# Fitting a nanobody to a bacterial response regulator

An aspartate on a helix sits at the heart of this site, hydrogen-bonded to the backbone of a nanobody loop. It belongs to the target, a two-component response regulator from Gammaproteobacteria. All structures and binding outcomes here are computational estimates, and none has been measured.

Target sequence: MRSKLLIVEGNQDIAGILADYFEVQGAEVDFATNGELGFKLALESNFDAIILDLMLPKMDGLSVAKELRKQGCTTPILMLTALDDKQDLLNGFESGADDYLAKPFDLDVLNARISALIKRQQGRRSLRHIKIRQPRVKHG

Starting nanobody: QVQLVESGGGLVRTGGSLRLSCAASGSINYSYLTKWYRQAPGLQREWIATIYFGRRKEYASSVEGRFTGSRENEETVYLYLNNLEPEDTAVYYCEVVDVSSDTSYWGQGTQVTVSS

Here is the predicted structure of the unmutated complex.
Amino acid sequence: MRSKLLIVEGNQDIAGILADYFEVQGAEVDFATNGELGFKLALESNFDAIILDLMLPKMDGLSVAKELRKQGCTTPILMLTALDDKQDLLNGFESGADDYLAKPFDLDVLNARISALIKRQQGRRSLRHIKIRQPRVKHG
Amino acid sequence: QVQLVESGGGLVRTGGSLRLSCAASGSINYSYLTKWYRQAPGLQREWIATIYFGRRKEYASSVEGRFTGSRENEETVYLYLNNLEPEDTAVYYCEVVDVSSDTSYWGQGTQVTVSS
Repeated sequence: MRSKLLIVEGNQDIAGILADYFEVQGAEVDFATNGELGFKLALESNFDAIILDLMLPKMDGLSVAKELRKQGCTTPILMLTALDDKQDLLNGFESGADDYLAKPFDLDVLNARISALIKRQQGRRSLRHIKIRQPRVKHG
Repeated sequence: QVQLVESGGGLVRTGGSLRLSCAASGSINYSYLTKWYRQAPGLQREWIATIYFGRRKEYASSVEGRFTGSRENEETVYLYLNNLEPEDTAVYYCEVVDVSSDTSYWGQGTQVTVSS
């Protein structure tokens, strides 16, 4: 079973590290460099989870989460946030995010949290075959 | 703390090939990435490749198809330079980035000279 993940992250190094890590784990990974693209991709495809950075160009992560929930999207969302941004952590739970993780973070901890979110969602739904998608890698 | 040494530079004719090495003295894992840059005389340093710890690799359009990066092990990354041209003449640098701490480590550079 291959999980499908959406990574919404404006920092290319962080996005690349996340993509590299989860692809080695066997996940299908798509990514967006800004909130508007992330919102669009999340609605156009079925993802098992979304890793969503709070600080995004064009449309911030709180707005993305809120708008996704308004559109009826129930995909698990893990919010990445700055360690010292307590107000953003609190707003993350109000936005419809399912979990959060402060930067800096351990990749194995992130994986464990994402896996738990996916398992909780699968327990509420019928199990289905997960489509295999090629990750979209951008140069540069 | 990571210390880096680049090596493998030298003088080569147009159309030739070289293998550059970036050797790190430290614990490298999935939170790290290795970037290659080059700097020709009088020009700004140019990013040319990113080699991740796992399988992912990224290249600048100027070198894609000619340069190939690979990780040998936890310490060493290679950059294979093929079909070299005089405009590839530069000092080549590697940078190791610990993304979890936003910390960068740089090597001293290795000279590549491509003769006509």

Residues are numbered sequentially along each chain, without an antibody numbering scheme. The aspartate is target Asp20, and it meets the backbone of binder Gly54, Arg55 and Arg56 in CDR2. Each trial alters the working design, the best so far, which is initially the starting nanobody.

## Trial 1

Q: What does the binder substitution Phe53Leu do in CDR2?

A: The modelled interaction gets much weaker. Both side chains only graze target Asp20, although binder Tyr30 loses its contact with target Val24. The direct contacts do not explain so large an effect; the ring may help shape the loop. Phe53 stays.

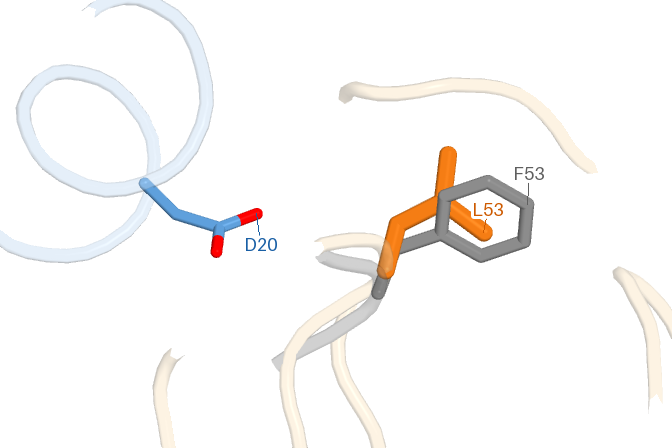
Phe53Leu beside target Asp20, with the old side chain gray, the new one orange and the target's residues blue. These views use one predicted model apiece and draw its polar contacts as dashes; the text goes by what most predictions agree on, which may be fewer bonds.

## Trial 2

Q: How does the design respond to Gly54Arg in CDR2?

A: Predicted binding weakens. Arginine keeps the backbone hydrogen bond to target Asp20 and adds packing against Asp20 and Val24, while binder Tyr30 trades target Val24 for Leu107. The cost of confining a long, charged side chain beside a valine may outweigh the added contact. Gly54 is retained.

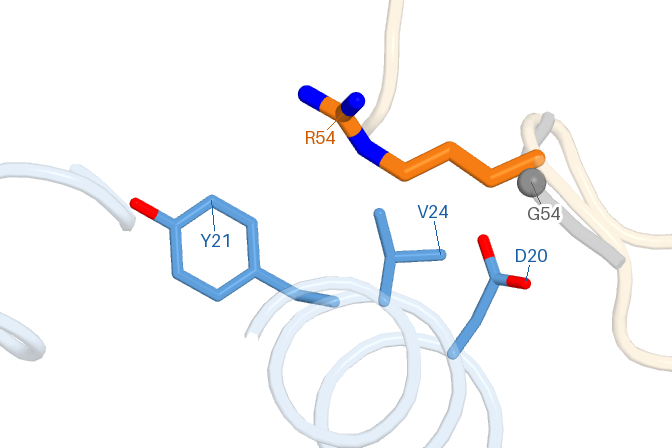
Gly54Arg with target Asp20, Tyr21 and Val24.

## Trial 3

Q: What follows from Tyr52Ile/Phe53Ile/Gly54Gln in CDR2?

A: The modelled interaction is far weaker, and the nanobody can no longer be placed reliably. In the working design, Tyr52 lies against target Gly16, Ile17 and Asp20, and Gly54 bonds to Asp20. Removing neighboring aromatic rings could disrupt this arrangement, but no single substitution can be blamed. All are discarded.

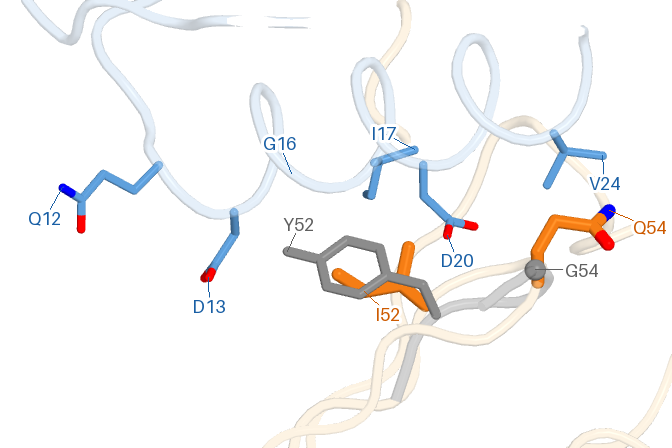
Tyr52Ile/Gly54Gln with target Gln12, Asp13, Gly16, Ile17, Asp20 and Val24.

## Trial 4

Q: In CDR1, what is the effect of Leu33Phe?

A: The result is a weaker modelled interaction. Phenylalanine touches target Asp13 and Ile17, as leucine does, but its neighbors rearrange. Binder Tyr30 leaves target Val24 for Leu107 and Asp108, binder Arg55 loses its hydrogen bond to the target Glu23 backbone, and binder Val99 loses touch with Asp13. The ring may be too bulky here, and Leu33 remains.

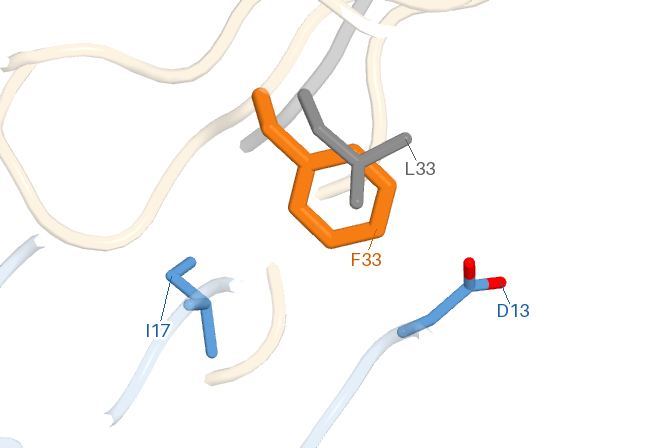
Leu33Phe with target Asp13 and Ile17.

## Trial 5

Q: What happens with Tyr52Ser alone?

A: Predicted binding becomes much weaker, with no trustworthy arrangement of the complex. Target Gly16 has no side chain, so a broad ring can lie close to the helix there while also touching Ile17 and Asp20. Serine is probably too small to cover that patch. The working design keeps Tyr52.

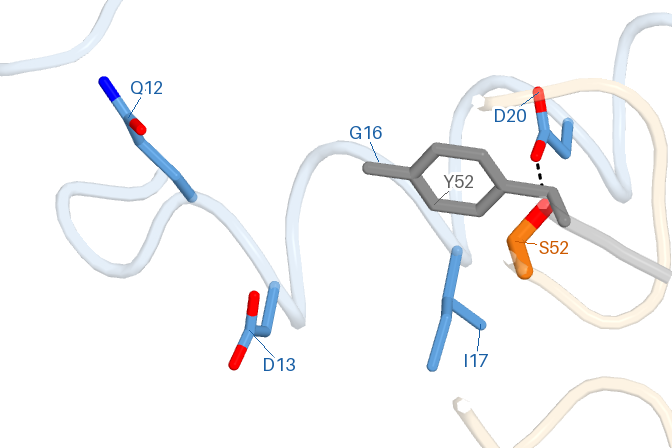
Tyr52Ser with target Gln12, Asp13, Gly16, Ile17 and Asp20.

## Trial 6

Q: How does Gly54Tyr fare?

A: The modelled interaction is essentially unchanged. Tyrosine preserves the backbone bond to target Asp20 and rests against Asp20, Tyr21 and Val24. Binder Tyr30 gives up Val24, reaching target Leu107 and hydrogen-bonding to Asp108. Extra contacts thus bring no clear predicted gain, and Gly54 stays.

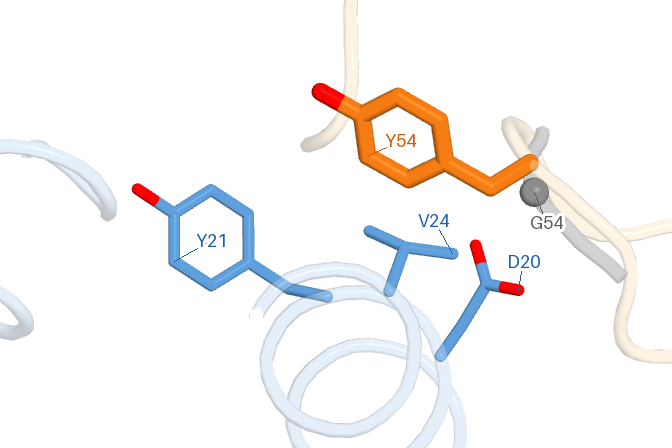
Gly54Tyr with target Asp20, Tyr21 and Val24.

## Trial 7

Q: What does Tyr32Thr do in CDR1?

A: The modelled interaction gets stronger. Either residue only brushes target Ile17, and binder Val99 loses its contact with target Asp13, so the contacts do not account for the gain. A smaller side chain may let CDR1 settle more comfortably. Thr32 enters the working design.

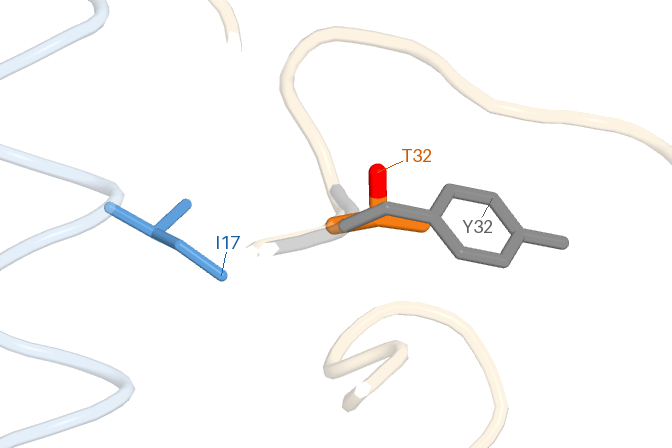
Tyr32Thr with target Ile17.

## Trial 8

Q: What comes of Gly54Leu/Val99Ile/Ser101Arg, spanning CDR2 and CDR3?

A: Together they strengthen the modelled interaction. Leu54 keeps the backbone bond to target Asp20 and adds packing against Asp20 and Val24. Ile99, a carbon larger than valine, holds on to target Ile14 and Ile17 and also reaches Phe105. Arg101, like serine, hardly meets target Pro104. Binder Tyr30 moves from target Val24 to Leu107 and bonds to Asp108.

Better coverage of nonpolar surface is a plausible cause, though this trial cannot divide the credit. All three substitutions are carried forward.

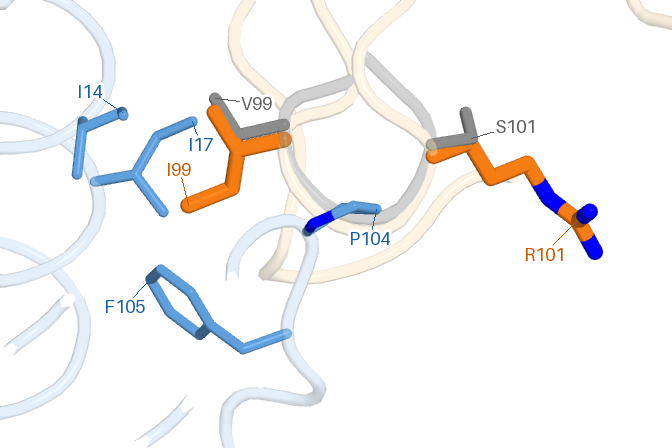
Val99Ile/Ser101Arg with target Ile14, Ile17, Pro104 and Phe105.

## Trial 9

Q: How does Thr32Trp/Leu54Phe/Val97Leu, with a change in each CDR, compare?

A: Binding is predicted to be weaker. Trp32 finds no stable contact with the target, Phe54 adds target Tyr21, and Leu97 touches target Asp13 as valine does. Binder Phe53 gains a backbone bond to target Asp20, but binder Ile99 loses target Phe105. Every replacement is larger, so crowding is possible, though its source is unresolved. The set is dropped.

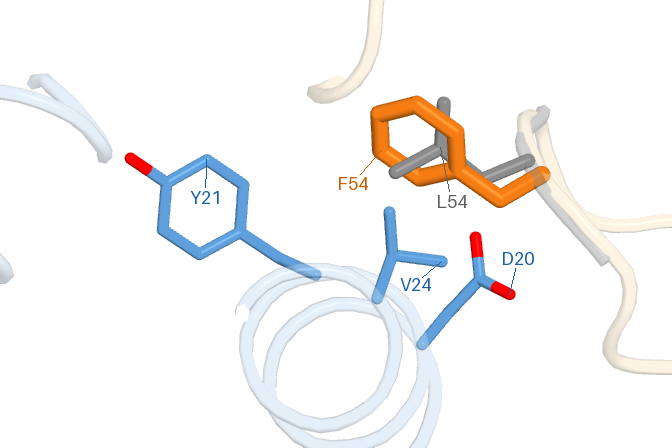
Leu54Phe with target Asp20, Tyr21 and Val24.

## Trial 10

Q: What is the result of Leu54Met/Arg56Gly/Ile99Phe?

A: The modelled interaction weakens sharply. Met54 reproduces leucine's contacts. Gly56 keeps the backbone bond to target Asp20 but loses arginine's salt bridge to Glu23 and its packing against Ala19 and Asp20. Phe99 still meets target Ile14 and Phe105 but no longer Ile17. Both the missing charge pair and the altered nonpolar fit could contribute. None of the substitutions is kept.

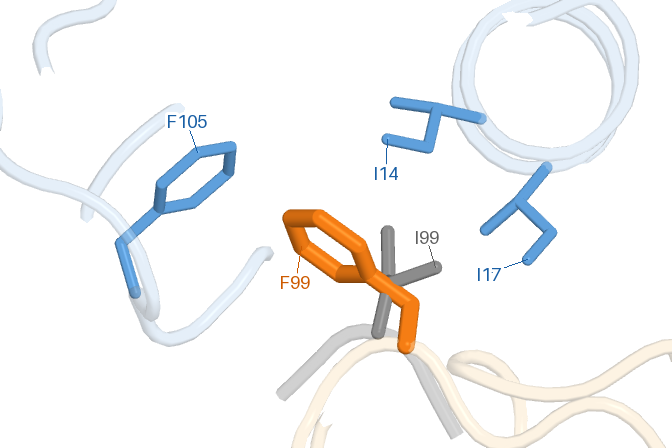
Ile99Phe with target Ile14, Ile17 and Phe105.

## Trial 11

Q: What happens when Thr32Tyr restores the original residue?

A: The reversal weakens the modelled interaction. Contact with target Ile17 is marginal either way and again offers no explanation. The preference for threonine over tyrosine holds even with the altered CDR2 and CDR3, so Thr32 stays.

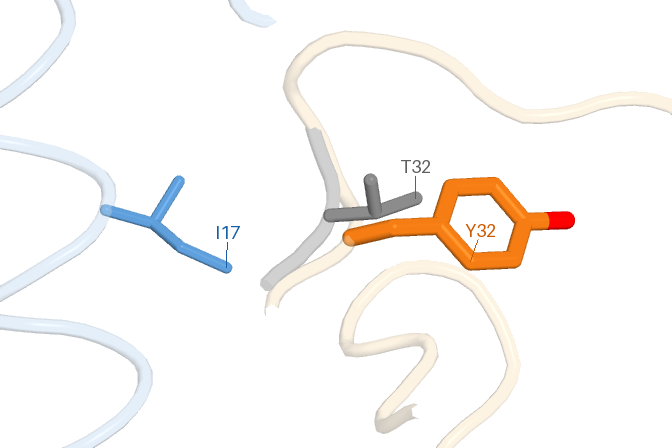
Thr32Tyr with target Ile17.

## Trial 12

Q: How does Phe53Leu behave in the present working design?

A: Once more, predicted binding is far weaker. Position 53 still scarcely reaches target Asp20, while binder Tyr30 now loses its hydrogen bond to target Asp108. Tyr30 is disturbed in both backgrounds, which suggests that the ring supports the binding loops indirectly. Phe53 is retained.

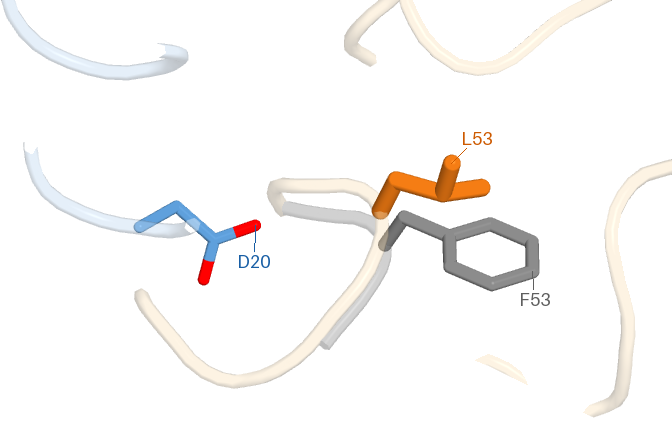
Phe53Leu with target Asp20.

## Trial 13

Q: What does Leu54Gly do by itself?

A: The modelled interaction gets weaker. The backbone bond to target Asp20 survives, but leucine's packing against Asp20 and Val24 disappears, as does the contact of binder Arg55 with Val24. This isolates a contribution from Leu54, which stays. Since arginine and tyrosine reach Val24 without benefit in earlier trials, leucine's moderate size and nonpolar character probably matter.

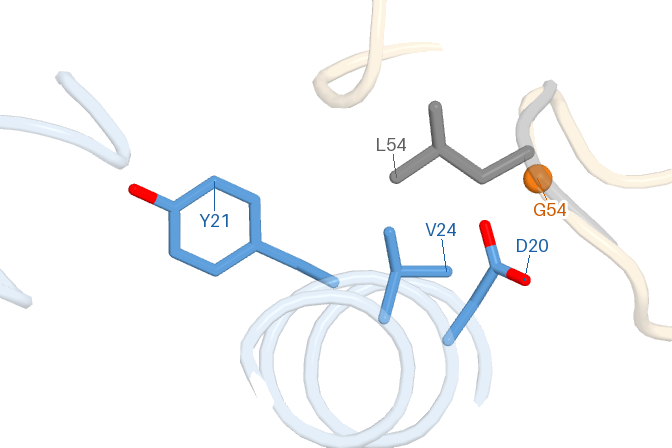
Leu54Gly with target Asp20, Tyr21 and Val24.

## Trial 14

Q: How does the design respond to Leu33Ala in CDR1?

A: A stronger modelled interaction results. Alanine keeps contact with target Ile17 and gives up Asp13. Binder Lys35 now lies against Asp13, its salt-bridge partner, and binder Arg55 gains a hydrogen bond to the target Glu23 backbone. Taken with Leu33Phe, this suggests that less bulk lets neighboring polar groups approach the helix. Ala33 joins the working design.

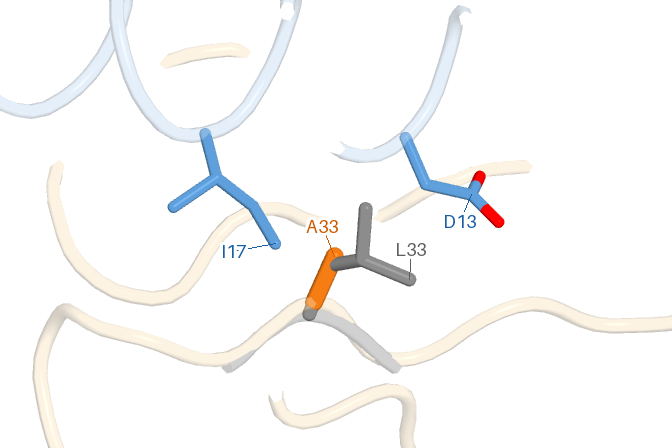
Leu33Ala with target Asp13 and Ile17.

## Trial 15

Q: What is the effect of Arg55Ser in CDR2?

A: Predicted binding holds about level. Serine keeps the backbone bond to target Asp20 while losing the bond to the Glu23 backbone and the contact with Val24. Those contacts appear dispensable, which also cautions against crediting the Glu23 bond for the previous gain. With no clear improvement, Arg55 remains.

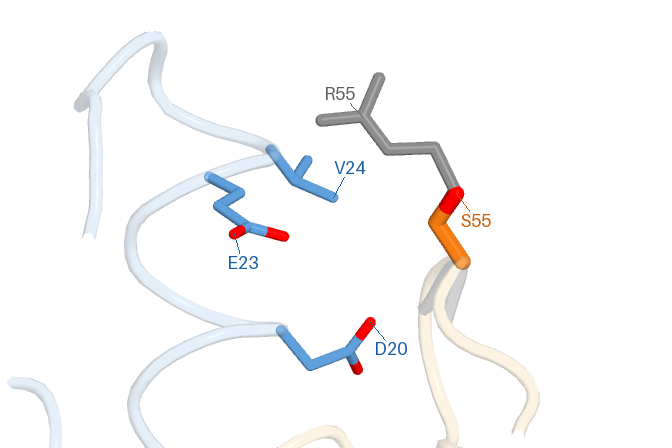
Arg55Ser with target Asp20, Glu23 and Val24.

## Trial 16

Q: What follows from Phe53Trp/Arg101Asn/Asp102Ser?

A: This combination weakens the modelled interaction. Trp53 gains a backbone bond to target Asp20. In CDR3, Asn101 is as peripheral to target Pro104 as arginine is, and Ser102 loses most of aspartate's contact with that proline. The cause cannot be assigned from this trial alone, and the working design is unchanged.

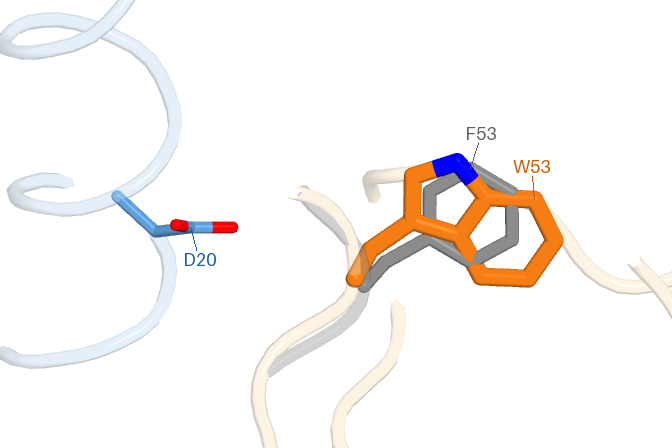
Phe53Trp with target Asp20.

## Trial 17

Q: What does Asp102Ser do on its own?

A: The modelled interaction stays about the same. Packing against target Pro104 fades again, apparently at little cost. The previous decline therefore more likely involves Phe53Trp, Arg101Asn or the combination, with position 53 a reasonable suspect given its sensitivity. Asp102 is kept.

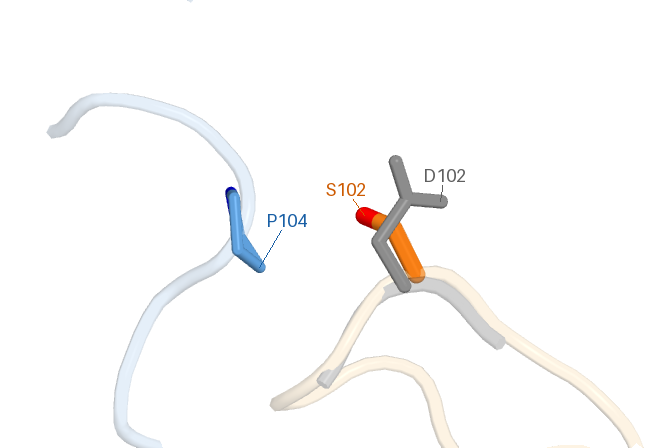
Asp102Ser with target Pro104.

## Trial 18

Q: How does Phe53Lys/Ile99Leu/Asp102Tyr fare?

A: The modelled interaction comes out weaker. Lys53 makes a backbone bond to target Asp20, Leu99 adds target Leu107 to isoleucine's contacts, and Tyr102 spreads beyond target Pro104 to Ile14, Lys103 and Phe105. Binder Arg55 loses its bond to target Glu23. Removing the Phe53 ring may outweigh the wider contact, but the effects are not separated. The set is discarded.

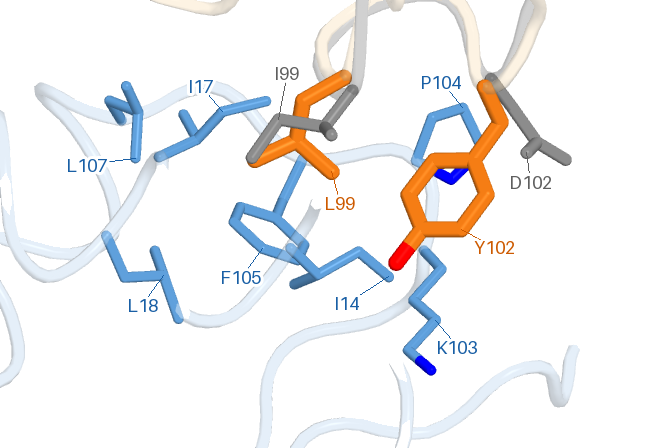
Ile99Leu/Asp102Tyr with target Ile14, Ile17, Leu18, Lys103, Pro104, Phe105 and Leu107.

## What this target wants from a binder

The best design is the one from trial 14. It carries Tyr32Thr/Leu33Ala/Gly54Leu/Val99Ile/Ser101Arg, and its modelled interaction is much stronger than the starting nanobody's, with a confidently predicted interface.

Final nanobody: QVQLVESGGGLVRTGGSLRLSCAASGSINYSTATKWYRQAPGLQREWIATIYFLRRKEYASSVEGRFTGSRENEETVYLYLNNLEPEDTAVYYCEVVDISRDTSYWGQGTQVTVSS

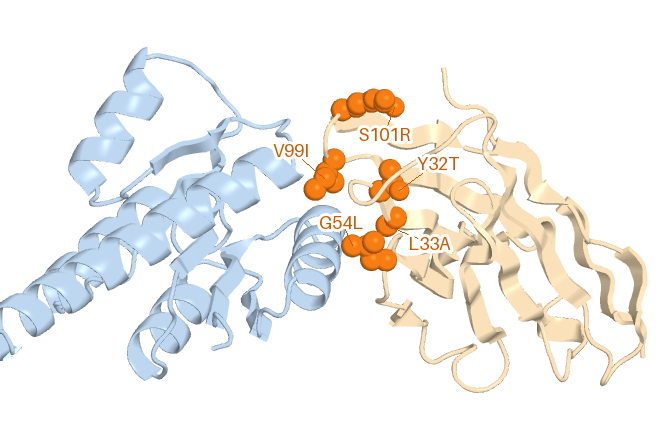
The whole final complex, with the target pale blue, the binder pale orange and side chains that differ from the start as orange spheres.

The predictions favor a CDR2 whose backbone at positions 54 to 56 bonds to target Asp20, with Tyr52 covering target Gly16 and Ile17, phenylalanine at 53, and leucine at 54 against target Val24. Binder Lys35 and Arg56 supply positive charges for target Asp13 and Glu23, Ile99 meets the nonpolar patch of target Ile14, Ile17 and Phe105, and Tyr30 bonds to target Asp108, although none of these four is tested alone. In CDR1, the models prefer small residues: threonine at 32 and alanine at 33.

Binder positions 55 and 102 each tolerate serine. The predictions argue against shrinking Tyr52, replacing Phe53, placing arginine at 54 or putting aromatic bulk at 32 or 33. More contact alone does not ensure stronger predicted binding, and a residue that hardly meets the target can still matter greatly.